# Reshaping a minibinder for CsrA

CsrA is a bacterial RNA-binding protein that regulates translation.

Target sequence: MLVLSRRAGEKVVIGNEIVIEVLAINGNVVRLGITAPRSTSVHRFEVFAEIERANRAAAEAQGLHREMIERVAAQLRKDDAKDR

The site consists mainly of target strands and their loops, which offer backbone edges for hydrogen bonding and hydrophobic side chains bordered by charged ones. The binder has 89 residues.

Starting sequence: GDDTVRFIIDLKQKSDPSENGKYTKYKGSDGAVLVVKYEQLSDNIVKLTLYFNEDLPIEIIYDKNKGELTITYIDADGKKRFTFIRLKQ

Computed backbone of the complex, before any changes:
């Protein structure tokens, strides 16, 4: 177990590629910057639209896994127009 | 473009109970999207689960009364790892 202390502007590395930075601490709100490899973390906008649909479908949806992401990308291209 | 993408997320308790268990997008640099699940574990403790496309999720538990984060992930060897962070102002 690793125990660290961090203030705003300080970072922690998770695994070997993901960097979490504490950007601000305001009472009960903490703002984080998350930096990840592009190859590992890219989701297309189409996937995001299906996530909102899954939320509405009463959370029977399981966790968002790779196969869910691919299904959403194929299904809801039309929701792309909402991102303006 | 760049070989990394950056996202900005907020750890805070949400006042609407219907937000518990919801997935939210966060737009990053270059138009990338990070999907985050929000869970209210108790009155003072929230959990965010960060879903990356090819990797196992990263869990962040924020205890607002203690000012502490617990970050849980599965490393490259398949071992569960914990990083405990005390936040300082």

All structures and binding outcomes here are predicted by computation, and none is measured. Each variant is compared with the parent sequence, the best design so far, and its replacements are kept only if it ranks better.

## Val5Tyr

What does an aromatic ring do in the binder's first strand? Val5Tyr leaves predicted affinity about the same. Tyrosine retains valine's backbone bond to target Ala36 and contact with Arg38, and reaches target Val42 without evident benefit.

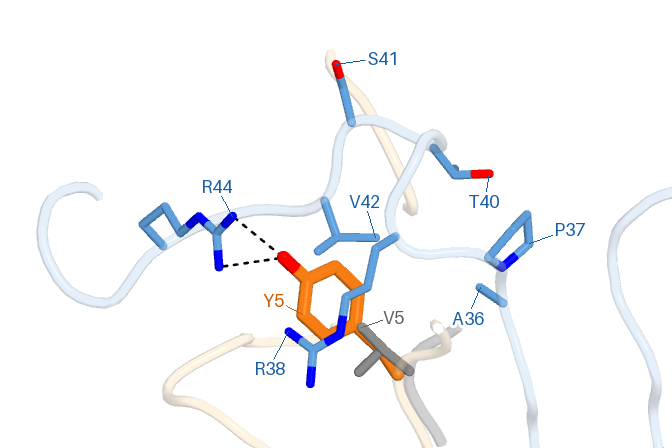
Val5Tyr beside target Ala36, Arg38 and Val42, with the old side chain gray, the new one orange and target residues blue. In every panel, a dashed line is a polar contact in that particular model; a bond that most other predictions lack is treated as absent in the text.

## Thr4Trp + Ala32Thr + Leu87Tyr + Gln89Val

How do these four replacements fare together? The variant ranks worse. Binder Trp4 adds target Pro37 and binder Thr32 meets target Ser41. In the last strand, however, Tyr87 loses leucine's contacts with target Val22 and Val30, while neighboring Val89 only grazes target Ile25. Those losses may outweigh the gains.

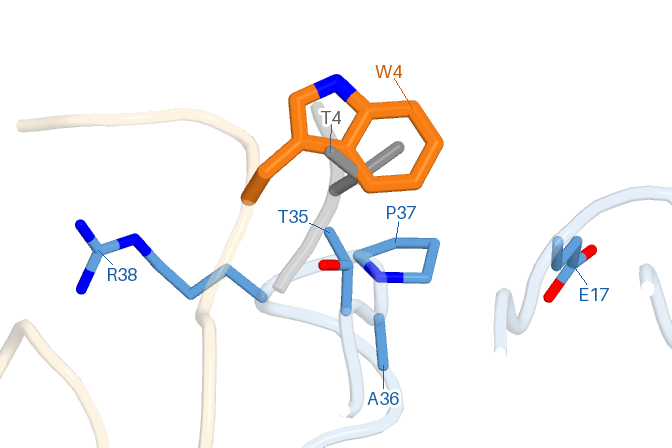
Thr4Trp beside target Thr35, Ala36 and Pro37.

## Arg6Glu

What follows a charge reversal in the first strand? Predicted affinity falls with Arg6Glu. Arginine forms a salt bridge with target Glu21, whereas glutamate lies against target Thr35. Losing the charge pair is the likely cost.

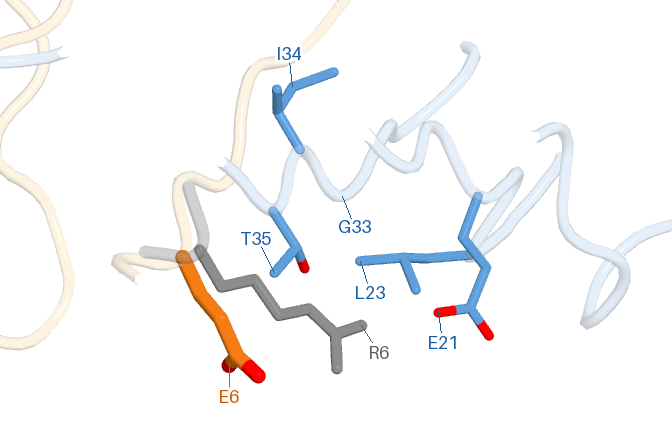
Arg6Glu near target Glu21 and Thr35.

## Leu11Val

Does a shorter side chain suit the end of the first strand? Leu11Val ranks better and enters the parent sequence. Valine keeps the backbone bond to target Val30 and contact with Leu32, but no longer nestles against Val30. Elsewhere, binder Lys25 gains a salt bridge to target Glu52. Valine's preference for strands may help, though the contacts do not settle the cause.

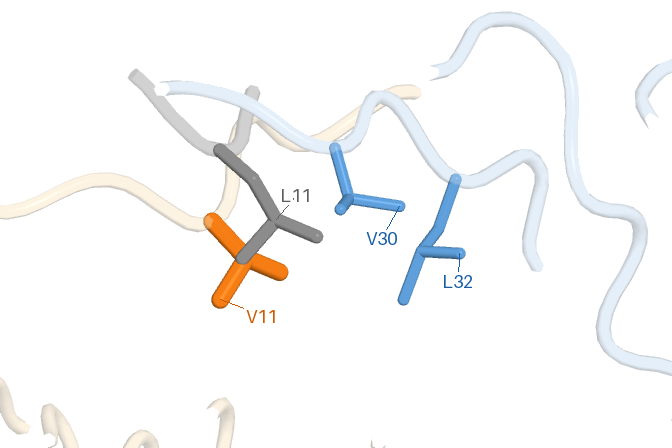
Leu11Val beside target Val30 and Leu32.

## Leu34Lys

What happens with a charge in the third strand? Leu34Lys is predicted to be harmful. Leucine only brushes target Ile34, and lysine finds no steady partner. The binder shifts, and its Asp30 loses a salt bridge to target Arg38, suggesting an indirect effect.

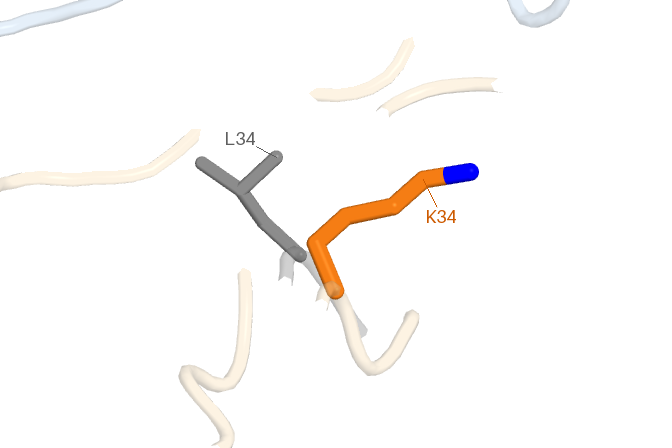
Leu34Lys, with the old binder overlaid on the new pose.

## Arg6Phe + Lys25His + Tyr51Ser + Phe84Leu

What comes of changing four strands at once? The variant is a poorer predicted binder. Phe6 and His25 give up salt bridges to target Glu21 and Glu52, and Ser51 loses a faint contact with target His43. Binder Leu84 leaves target Met1 and Val3, its backbone bonds moving from target Leu2 and Leu4 to Leu4 and Arg6. Any of these could contribute.

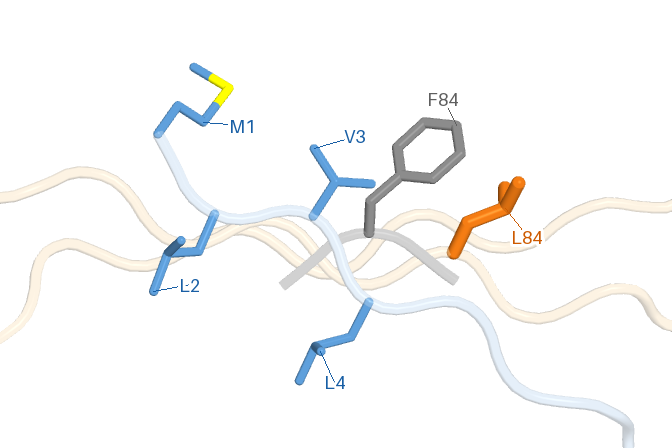
Phe84Leu with target Met1 through Leu4.

## Val35Leu

Does a longer side chain matter in the third strand? Val35Leu is predicted to be harmless, with no clear gain. Both residues rest against target Phe48, so either seems to serve.

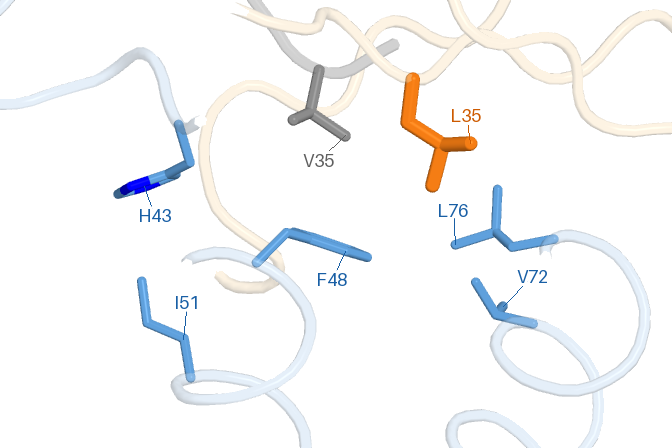
Val35Leu near target Phe48 and Ile51.

## Tyr23Pro + Ile58Leu + Phe82Thr + Lys88Ile

How does a set that removes two rings and a charge compare? It ranks about the same. Thr82 and Ile88 preserve backbone bonds to target Leu2 and Arg6, which may explain the tolerance. Pro23 loses only a marginal contact, and Leu58 trades target Ile18 for light touches on Ile14 and Ile20.

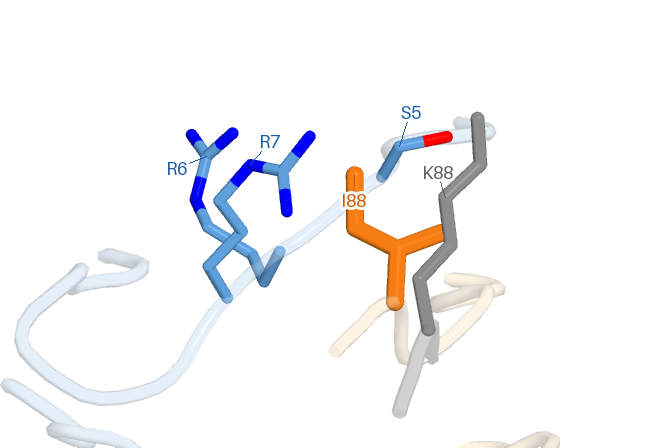
Lys88Ile beside target Ser5, Arg6 and Arg7.

## Val5Ile + Ile8Gln + Asp55Asn + Arg86Phe

Which way does this combination move predicted affinity? It falls. Ile5 keeps valine's contacts and Asn55 stays peripheral, but Gln8 loses target Leu23. Phe86 exchanges backbone bonds to target Leu4 and Arg6 for packing that includes target Val12 and Val22, and the pose shifts. The new packing may not repay the lost strand pairing.

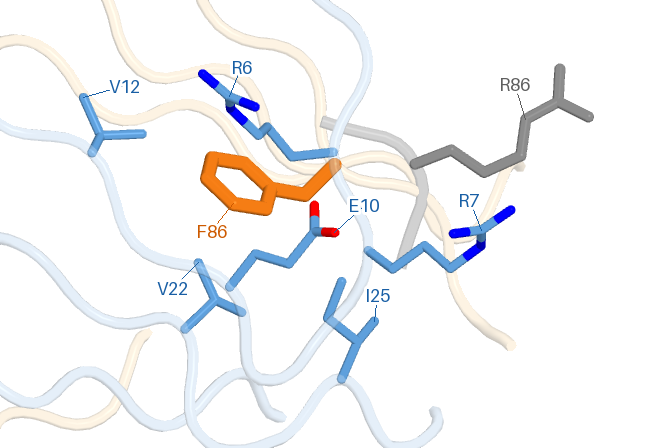
Arg86Phe near target Arg6, Val12 and Val22, with the old binder overlaid on the new pose.

## Asn20Tyr + Asn53Thr + Tyr62Leu + Leu69Val

What if two loops and two strands change together? The variant ranks worse. In a shifted pose, Tyr20 has no steady partner, Thr53 bonds to target Thr40 instead of His43, and Val69 meets target Ile25. Leu62 loses tyrosine's hydrogen bond to the backbone of target Gly27, one plausible cost.

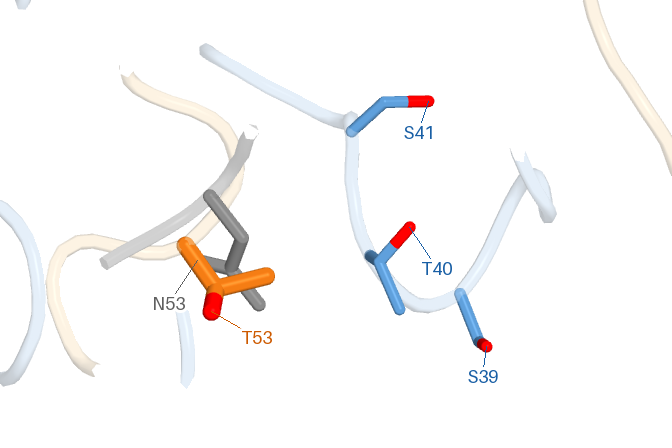
Asn53Thr beside target Thr40, with the old binder overlaid on the new pose.

## Arg6Met + Phe7Ser + Ile8Met + Val11Phe

How does the first strand respond to four replacements? Predicted affinity falls steeply. Met6 loses the salt bridge to target Glu21, Ser7 the backbone bond to target Ile34, and Met8 the contact with target Arg31. Phe11 retains valine's contacts, so the damage may lie mostly in the three adjacent replacements.

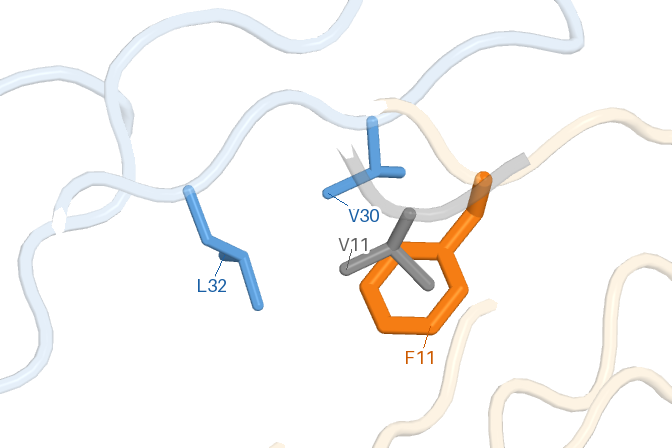
Val11Phe beside target Val30 and Leu32.

## Tyr62Met

Can methionine stand in for tyrosine in the fifth strand? Tyr62Met gives a poorer predicted binder. The hydrogen bond to target Gly27 disappears and contact with target Val30 fades. Leucine shows the same losses, suggesting that tyrosine's ring and hydroxyl suit this spot.

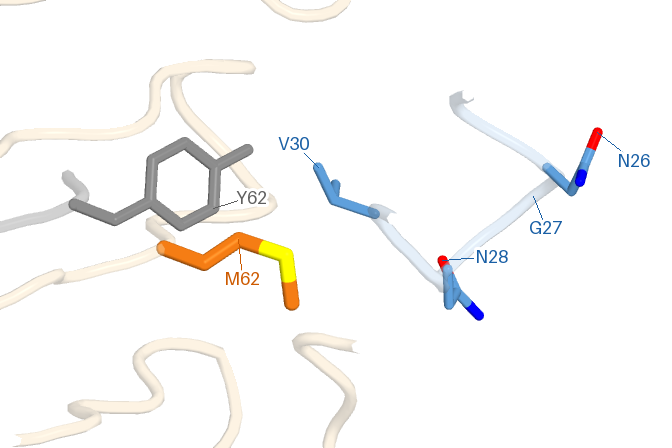
Tyr62Met near target Gly27, Asn28 and Val30.

## Lys88Ile

What does Lys88Ile do alone in the binder's tail? It is predicted to be harmless. Isoleucine keeps the backbone bond to target Arg6 and lies against Ser5 and Arg7 as lysine does, so the positive charge appears dispensable.

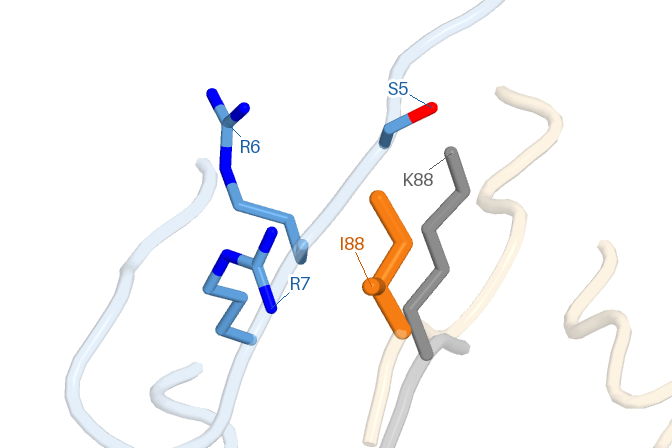
Lys88Ile with target Ser5 through Arg7.

## Asp10Glu + Val11Leu + Phe82Val + Thr83Glu

How do paired replacements in the first and last strands fare? They rank worse. Glu10 keeps the salt bridge to target Arg31, while Leu11 undoes the earlier helpful replacement. Glu83 loses threonine's contact with target Leu2, and binder Val82 and Phe84 lose their backbone bonds to it. A charge beside hydrophobic residues may loosen this pairing.

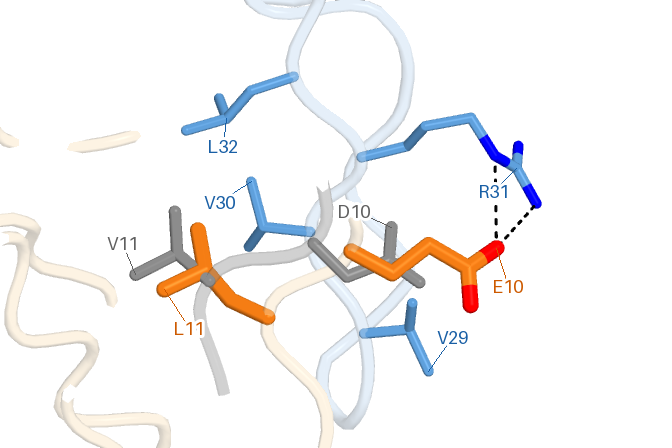
Asp10Glu + Val11Leu with target Val29 through Leu32.

## Thr83Val

Does this last-strand hydroxyl matter? Predicted affinity holds steady with Thr83Val. Both side chains sit against target Leu2, suggesting that their shared branched shape is enough.

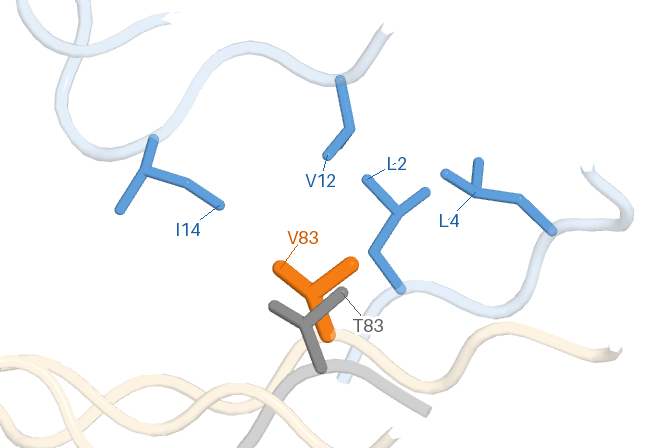
Thr83Val near target Leu2 and Leu4.

## Tyr23Asp + Val33His + Lys64Ser + Lys88Asp

What does a more acidic binder bring? This variant ranks far worse. Binder positions 23, 33 and 64 make only glancing contacts before and after. Asp88 gains a salt bridge to target Arg7 but loses the backbone bond to Arg6. The pose shifts and binder Phe84 loses its bond to target Leu2, so disrupted pairing may contribute.

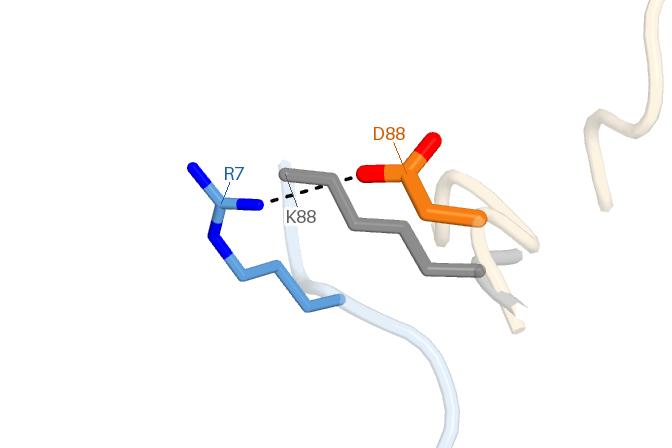
Lys88Asp beside target Arg7, with the old binder overlaid on the new pose.

## Phe7Trp + Phe82Thr + Phe84Ile + Lys88Ile

What results from replacing three phenylalanines and a lysine? Predicted affinity rises, and all four replacements are kept. Trp7 holds the backbone bond to target Ile34 and now lies against Ile34 and Ala36 instead of Ser41. Thr82 adds contact with target Met1, while Ile84 and Ile88 preserve their predecessors' contacts.

Because Thr82 and Ile88 also occur in a neutral variant, the larger ring of Trp7 or the strand preference of Ile84 may be responsible, but neither is tested alone.

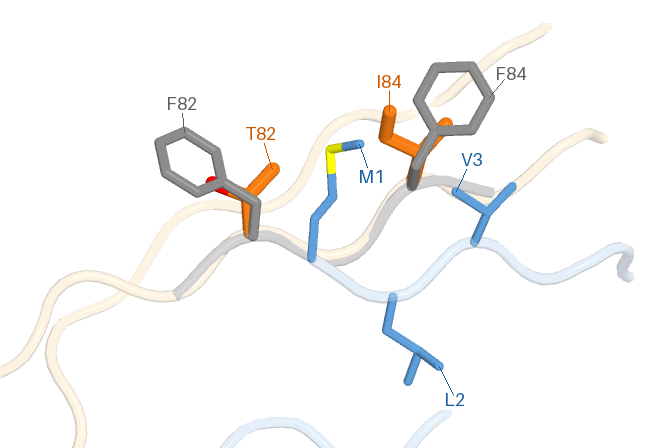
Phe82Thr + Phe84Ile beside target Met1, Leu2 and Val3, with the old binder overlaid on the new pose.

## Sequence and interface

The best design carries Phe7Trp + Leu11Val + Phe82Thr + Phe84Ile + Lys88Ile. It ranks far better than the start, and its interface is predicted with confidence.

Final sequence: GDDTVRWIIDVKQKSDPSENGKYTKYKGSDGAVLVVKYEQLSDNIVKLTLYFNEDLPIEIIYDKNKGELTITYIDADGKKRTTIIRLIQ

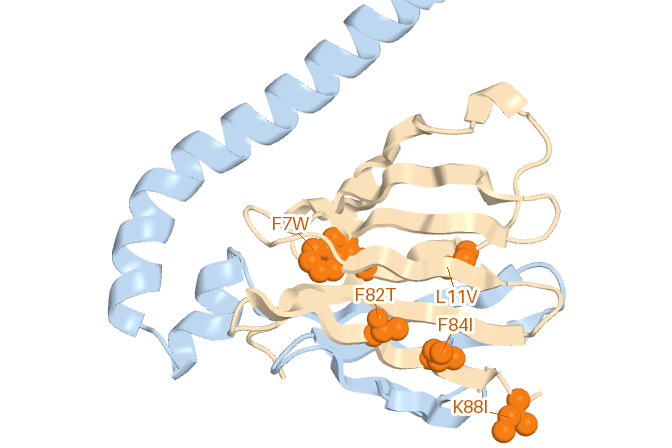
The final complex, with the target pale blue, the binder pale orange and side chains that differ from the start as orange spheres.

## What CsrA wants from a binder

The predictions favor two stretches of backbone pairing: the binder's first strand along target Val30 to Ala36, and its last strand and tail along target Leu2 to Arg6.

In the first strand, they favor Arg6 opposite target Glu21 and valine over leucine at position 11. A large aromatic at 7 and isoleucine at 8 also seem to suit the hydrophobic surface, though that evidence comes from combined replacements. Along the other stretch, beta-branched side chains fit at binder positions 82, 83, 84 and 88, and the best design retains Arg86 for its backbone pairing and Leu87 against target Val22, Ile25 and Val30. Between these stretches, binder Tyr62 supplies both packing and a hydrogen bond.

The predictions disfavor glutamate at binder position 6, lysine at 34 and methionine at 62. Acidic residues at 83 or 88 and aromatics at 86 or 87 also warrant caution, since they appear only in poorer combinations. Above all, the modelled results argue against giving up backbone pairing for a new side-chain contact.